User: The target is N-acetyltransferase 10.

Target sequence: MHRKKVDNRIRILIENGVAERQRSLFVVVGDRGKDQVVILHHMLSKATVKARPSVLWCYKKELGFSSHRKKRMRQLQKKIKNGTLNIKQDDPFELFVAATNIRYCYYSETHKILGNTFGMCVLQDFEALTPNLLARTVETVEGGGLVVILLAQQACLLPPRPGEPDLVLS

Starting minibinder: DDDDDDDRTRFRAEIFRITEDGDVTSSDEIFTVREFFDSIRDAAEEARNNDVSVIYHLQRIDDDDD

Co-folded model of the target and the binder:
Amino acid sequence: MHRKKVDNRIRILIENGVAERQRSLFVVVGDRGKDQVVILHHMLSKATVKARPSVLWCYKKELGFSSHRKKRMRQLQKKIKNGTLNIKQDDPFELFVAATNIRYCYYSETHKILGNTFGMCVLQDFEALTPNLLARTVETVEGGGLVVILLAQQACLLPPRPGEPDLVLS
Amino acid sequence: DDDDDDDRTRFRAEIFRITEDGDVTSSDEIFTVREFFDSIRDAAEEARNNDVSVIYHLQRIDDDDD
Repeated sequence: MHRKKVDNRIRILIENGVAERQRSLFVVVGDRGKDQVVILHHMLSKATVKARPSVLWCYKKELGFSSHRKKRMRQLQKKIKNGTLNIKQDDPFELFVAATNIRYCYYSETHKILGNTFGMCVLQDFEALTPNLLARTVETVEGGGLVVILLAQQACLLPPRPGEPDLVLS
Repeated sequence: DDDDDDDRTRFRAEIFRITEDGDVTSSDEIFTVREFFDSIRDAAEEARNNDVSVIYHLQRIDDDDD
């Protein structure tokens, strides 16, 4: 890890949320959102005394990673089992995906996650979020957990919805 | 309608800029919704051009907290 002195303020915010059992809401902007999810999850994991936090990952179109890469995930898990894993050579995001209990869910199918509880929720494809979807997904996150909204650069240029063109203007 | 385009609706954001080297700077802002999306658009351009990540931690402003 080449970061020697990370601003502890984010970690403190997460720790305070855990201690007070209040959810924390983060919006992550940029193409490196996956990397920030790993870091935020690590901070949450260190802030809790429980098992590694489970993750709900919601999307509309495509994940853009490994759900079709089952062969790669099996290879990585094999490396973990065999003790041949080289953390410096392997992608930290792929390690996160291999080691974490992640439930992937289309926004159109979020009714299927009712009654489940997660330590963290990642909301990809911001243009698909409605207030009802946001409330439904946030409700699945335990007290002290994280809600992370990913805004890729093009997500900030959402097409106007009928009747609400002024809401998303520049 | 009161959550769509209302300049009176405001919230606090703590904004973190994280460089590729892992250096972090932070600032605090109070936004209307319109100002927030303007900030997001600027942050997206900054992230693309300068290889930084921008993270917002959002908080409500408590009106009865006088």

The structures and binding outcomes discussed here are all computed, not measured.

How is S26W+R48Y expected to bind relative to the starting design?

Reply: Likely about the same. On the binder's second strand, Ser26 grazes the target's Asp7, whereas Trp26 rests against Arg9. In its second helix, Tyr48 lies against the target's Gln153, as Arg48 does. The starting design remains the baseline.

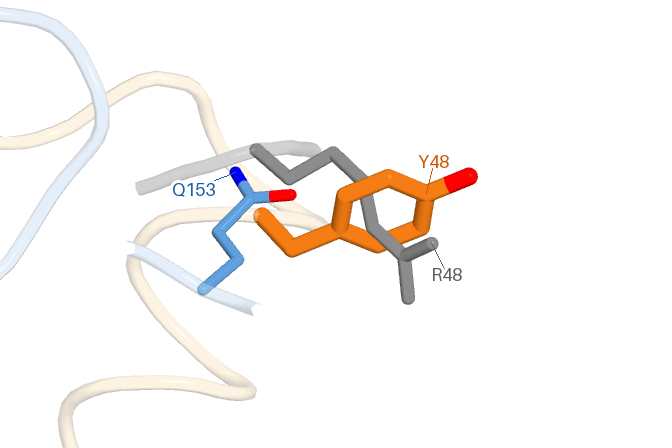
R48Y beside the target's Gln153, with the old side chain gray, the new one orange and target residues blue. The close-ups each come from a single predicted structure, whose polar contacts are dashed; a bond that most other predictions lack is treated as absent in the text.

User: Does binding drop with D21W?

Reply: No, it is predicted to hold steady. Asp21, in a binder loop, only skims the target's His2 and Arg3, and Trp21 finds no lasting partner. The baseline stands.

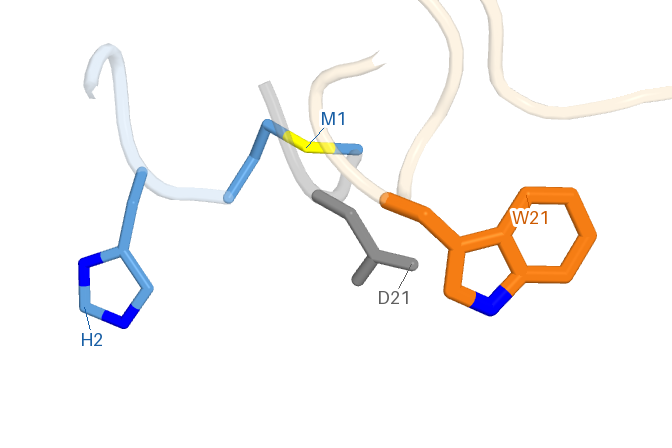
D21W near the target's Met1 and His2.

User: How does A44Q+V52I alter the interaction?

Reply: It is enhanced in the predictions, making this the new baseline. Ala44, in the binder's second helix, hardly reaches the target. The longer Gln44 lies against the target's Val29 and hydrogen-bonds to the backbone of Ala152 and Ala155. In the binder's loop, Val52 has no stable contact, while Ile52 brushes the target's Val29, Gly30 and Arg32.

The binder's Arg48 and Asp51 also gain backbone hydrogen bonds with the target's Gln153 and Arg32, respectively. Glutamine's amide plausibly anchors the target loop, but neither substitution is tested alone.

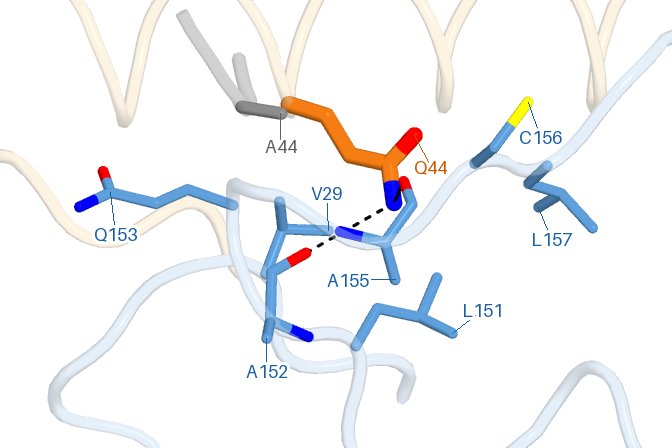
A44Q with the target's Val29, Leu151, Ala152, Gln153 and Ala155.

User: Would F16L+L58Y strengthen the grip?

Reply: No, the predicted grip is far weaker, so both are discarded. On the binder's first strand, Phe16 covers the target's Arg9, Ile10 and Leu13, while Leu16 just grazes the first two. On the third strand, Tyr58 keeps Leu58's backbone pairing with the target's Leu25 but trades Leu169 for Val27. The binder shifts and loses the backbone bonds gained last round, perhaps because tyrosine is too bulky here.

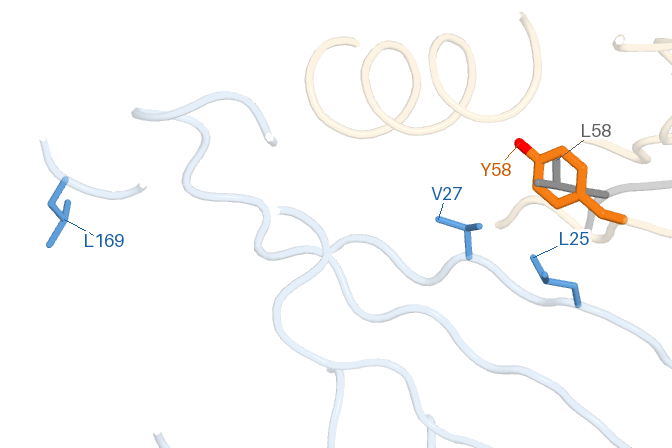
L58Y among the target's Leu25, Val27 and Leu169.

User: Which binds more tightly, R41D or the baseline?

Reply: Neither; they look equivalent in the predictions. The binder's helical Arg41 leans on the target's Leu158, and the shorter Asp41 loses that apparently dispensable contact. Arg41 stays.

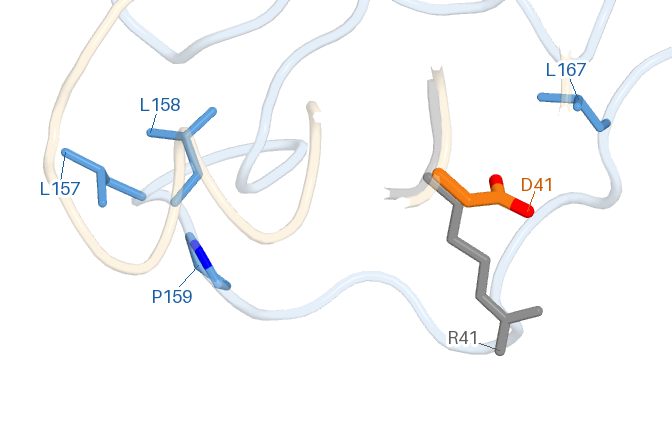
R41D near the target's Leu157, Leu158 and Pro159.

User: What is the expected outcome of F16Y+H57T?

Reply: Binding is likely much impaired, and the baseline stands. The binder's Tyr16 keeps the target's Ile10 and reaches Val6, but leaves Arg9 and Leu13. On the binder's third strand, His57 touches the target's Leu13 and Phe26, whereas Thr57 touches only Phe26. The binder also shifts. Uncovering the hydrophobic Leu13 may be the cost, though either substitution could be responsible.

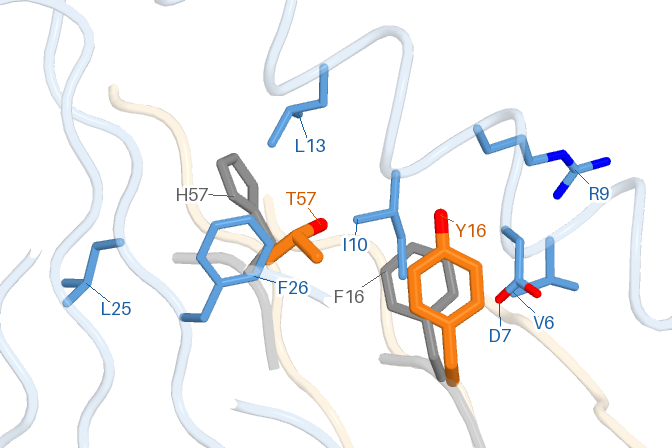
F16Y+H57T around the target's Arg9, Ile10, Leu13 and Phe26.

User: Does D38H lower binding?

Reply: No, computed binding holds steady. Neither side chain at this position in the binder's second helix makes lasting contact with the target, so Asp38 stays.

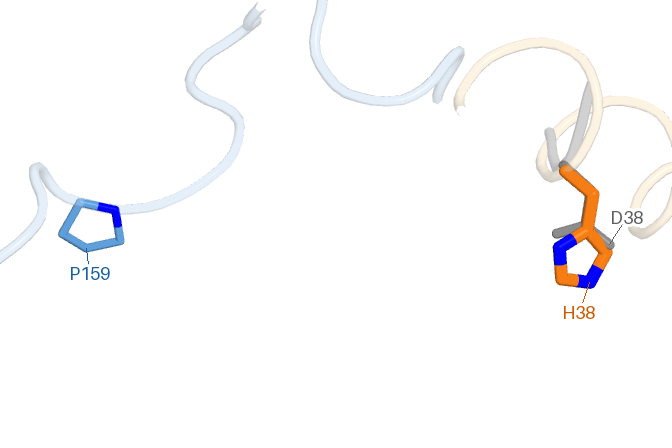
D38H near the target's Pro159.

User: What does E14Y+F16L do to the interaction?

Reply: It leaves the predicted strength essentially unaltered, and is not kept. On the binder's first strand, Tyr14 gives up Glu14's salt bridge to the target's Arg9, but lies against Arg9 and Ile10 and hydrogen-bonds to Asp7. The binder's Leu16 retains only Ile10, while its Asp28 forms a new salt bridge to Arg9.

Leu16 is tolerated here, which casts suspicion on L58Y in round four, although these new contacts may be compensating.

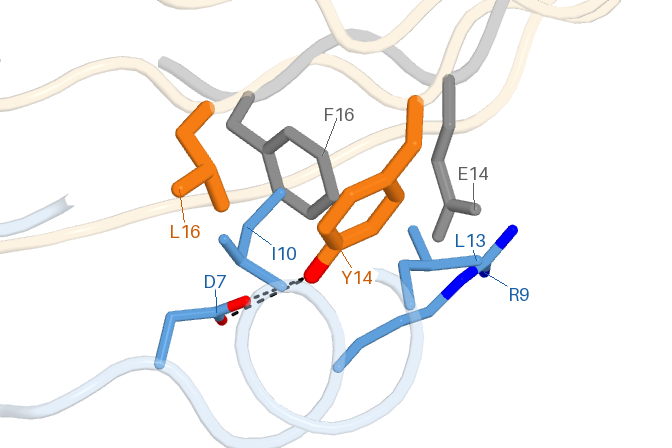
E14Y+F16L with the target's Asp7, Arg9, Ile10 and Leu13.

User: Would F37L tighten the hold?

Reply: No, modelled binding stays roughly where it is. In the binder's second helix, Phe37 and Leu37 both rest on the target's Pro160, so an aromatic ring seems unnecessary. Phe37 remains.

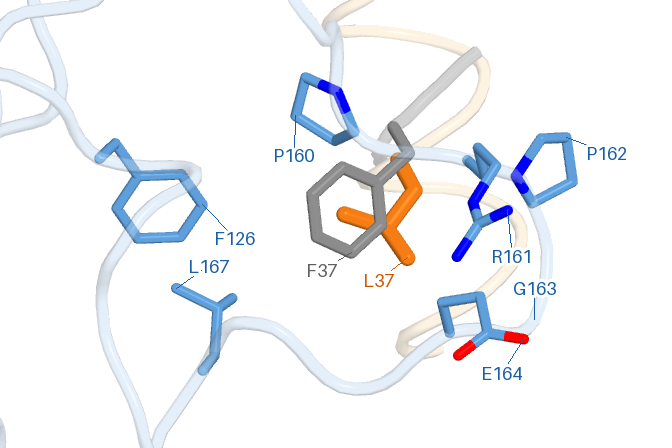
F37L near the target's Phe126 and Pro160.

User: Which binds more tightly, H57F+L58N or the baseline?

Reply: The baseline does, by a wide predicted margin, and it stays. The binder's Phe57 keeps the target's Leu13 and Phe26 and adds Ser24. Asn58 still pairs with the target's Leu25 but loses Leu169, and the binder's Arg48 and Asp51 lose backbone hydrogen bonds. A polar amide probably suits these leucines poorly, though Phe57 cannot be cleared.

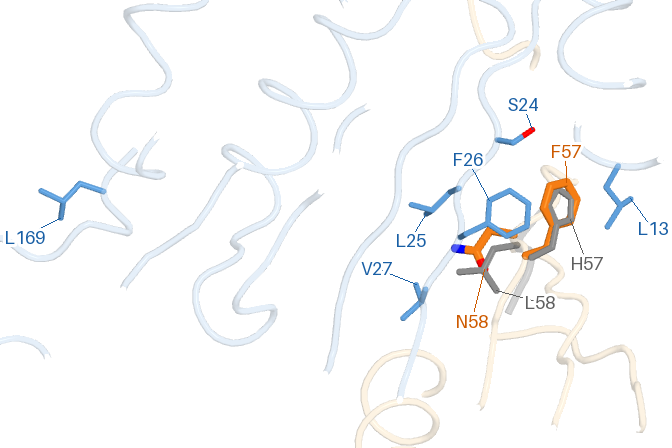
H57F+L58N with the target's Leu13, Ser24, Leu25, Phe26 and Leu169.

User: How is I40L expected to fare?

Reply: Binding is likely improved, and this becomes the baseline. In the binder's second helix, Ile40 touches the target's Leu151, while Leu40 also reaches Phe126 and Leu157. Leucine branches farther from the backbone, which seems to fit this hydrophobic cluster better.

Nearby, the binder's Val33 meets the target's Pro160, and its Arg41 hydrogen-bonds to the backbone of Leu157. The gain comes despite a lost backbone bond from Arg48 to the target's Gln153, and lost side-chain contact between Tyr56 and the target's Val27.

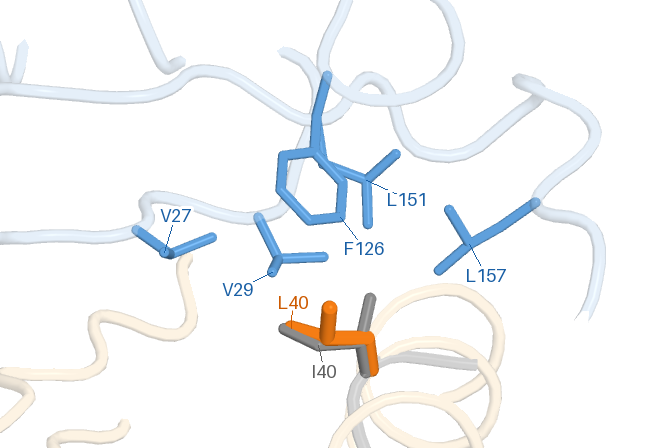
I40L among the target's Phe126, Leu151 and Leu157, with the earlier binder overlaid on the variant's pose.

User: Does binding drop with F11H+Y56D?

Reply: Yes, it is predicted to drop sharply, and both are rejected. In the baseline, the binder's first-strand Phe11 rests on the target's Leu169, and its third-strand Tyr56 pairs with Val27 and covers Val29. The variant cannot be placed reliably, so its contacts are unknown. Putting polar or charged groups against these hydrophobic residues is a plausible cause.

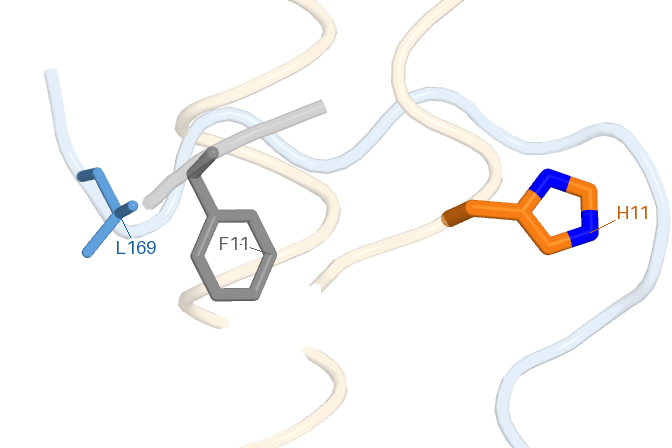
F11H near the target's Leu169, with the variant overlaid on the earlier design's pose.

User: How does A47S+S53D change the interaction?

Reply: Its computed strength is about unaltered, so the baseline stands. The binder's helical Ala47 only brushes the target, whereas Ser47 hydrogen-bonds to Gln153. On the third strand, Ser53 touches the target's Gln36, while Asp53 hydrogen-bonds to it and forms a salt bridge with Arg32. These bonds may merely replace bonds to water.

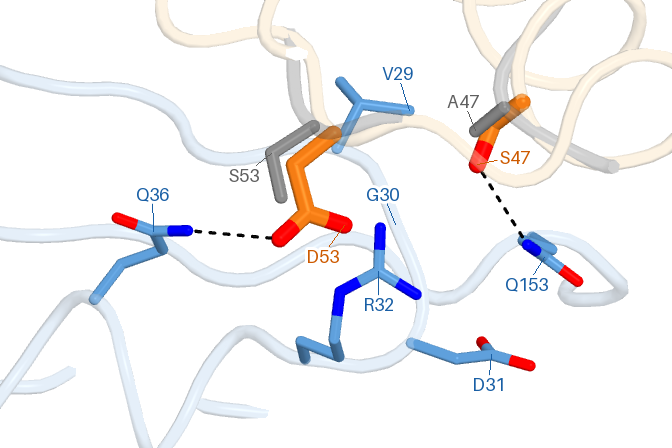
A47S+S53D with the target's Arg32, Gln36 and Gln153.

User: Would S53D alone strengthen binding?

Reply: No, predicted binding stays roughly level. The binder's Asp53 again engages the target's Arg32 and Gln36, and also hydrogen-bonds to the backbone of Asp31 and Arg32. The added contacts do not explain the flat result, and Ser53 stays.

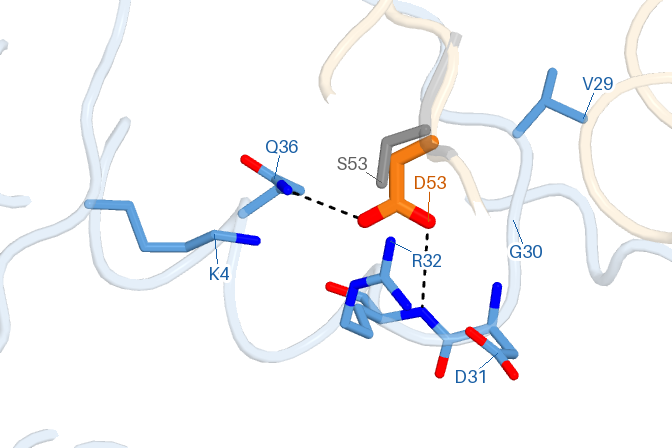
S53D beside the target's Asp31, Arg32 and Gln36.

User: Which binds more tightly, V54I+Y56F or the baseline?

Reply: Neither; the predictions look equivalent, so nothing is carried forward. On the binder's third strand, positions 54 and 56 keep their backbone pairing with the target's Val29 and Val27. Phe56 covers Val29 as Tyr56 does, suggesting that the hydroxyl is dispensable.

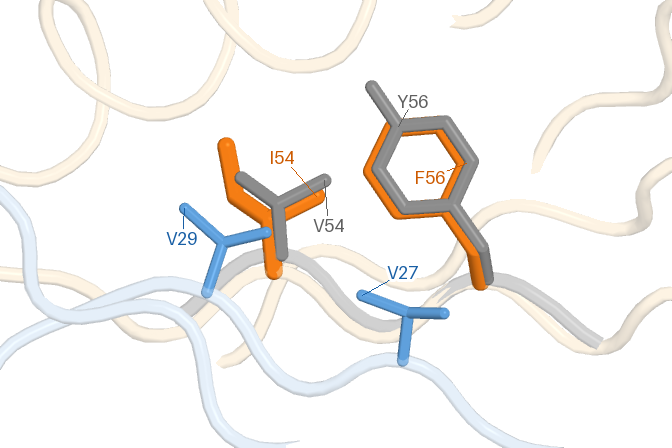
V54I+Y56F beside the target's Val27 and Val29.

User: What is expected of E20K+F37I?

Reply: Binding is likely comparable, and the baseline stays. The binder's loop position 20 only skims the target's Arg32 with either charge. Phe37 now touches the target's Phe126, Leu157 and Pro160, whereas Ile37 just grazes Leu157. The binder's Val33 loses Pro160 too, but its Gln44 gains Leu157, perhaps offsetting some of the loss.

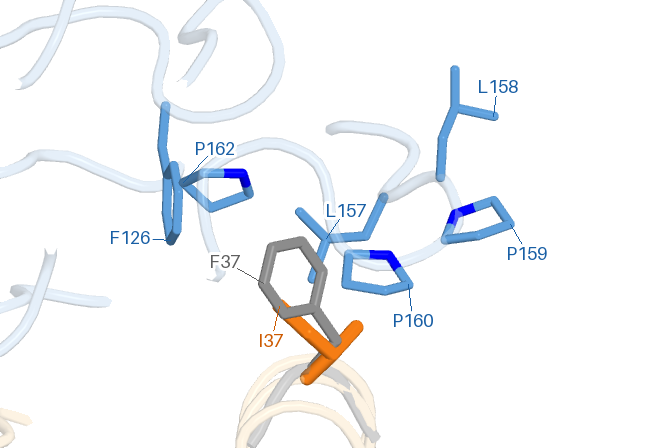
F37I near the target's Phe126, Leu157 and Pro160.

User: Does V24A reduce binding?

Reply: No, it holds steady in the model. On the binder's second strand, Ala24 keeps Val24's contact with the target's Val6, and both Ala24 and the binder's Ile18 now meet Arg3. A small side chain seems sufficient, but Val24 stays.

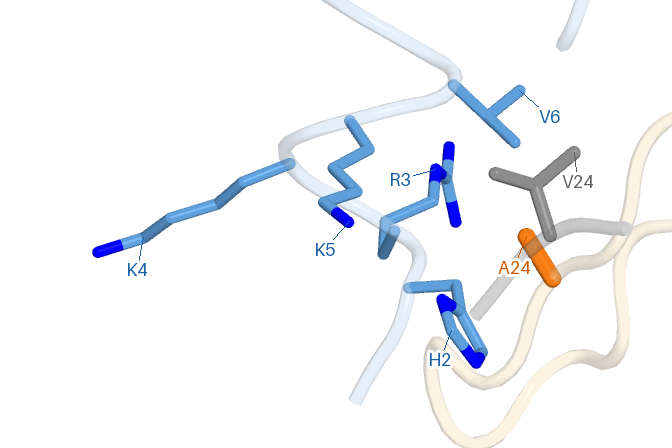
V24A near the target's Arg3 and Val6.

User: How does V54I alone affect the interaction?

Reply: It leaves predicted binding about unaltered and is not kept. The binder's position 54 meets the target's Val29 through backbone hydrogen bonds, which valine and isoleucine make alike.

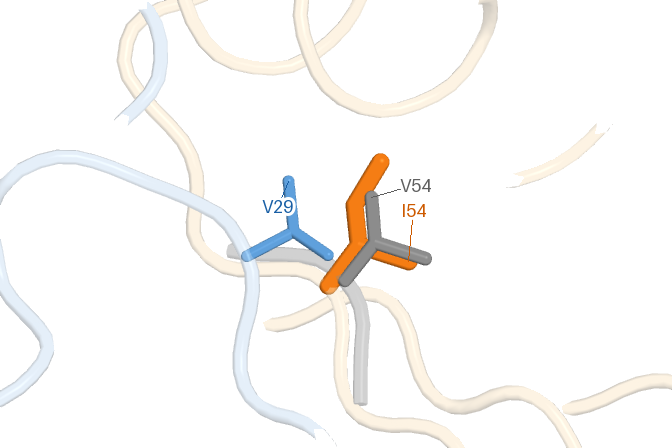
V54I beside the target's Val29.

User: Which design is best overall?

Reply: The one carrying I40L+A44Q+V52I, which is predicted to bind better than the starting design and has a confidently modelled interface.

Final sequence: DDDDDDDRTRFRAEIFRITEDGDVTSSDEIFTVREFFDSLRDAQEEARNNDISVIYHLQRIDDDDD

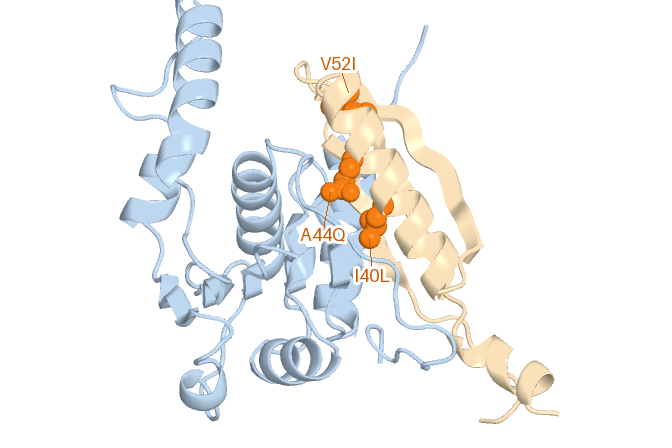
The final complex, with the target pale blue, the binder pale orange and side chains that differ from the start as orange spheres.

User: What does this target want from a binder?

Reply: The predictions favor a strand whose positions 54, 56 and 58 pair with the backbone of the target's Val29, Val27 and Leu25, with an aromatic ring at 56 and leucine at 58. They favor a helix that fits Leu40 against the target's Phe126, Leu151 and Leu157, and extends Gln44, kept together with Ile52, to the backbone of Ala152 and Ala155. The binder's Phe16 and His57 cover the target's Leu13, and its Phe11 covers Leu169.

They argue against polar or bulkier replacements at 58, a charge at 56, and disturbing Phe11 or His57, although each warning comes from paired substitutions. The changes at binder positions 21, 24, 37, 38, 41 and 54 make little predicted difference, as do extra polar bonds from 47 and 53.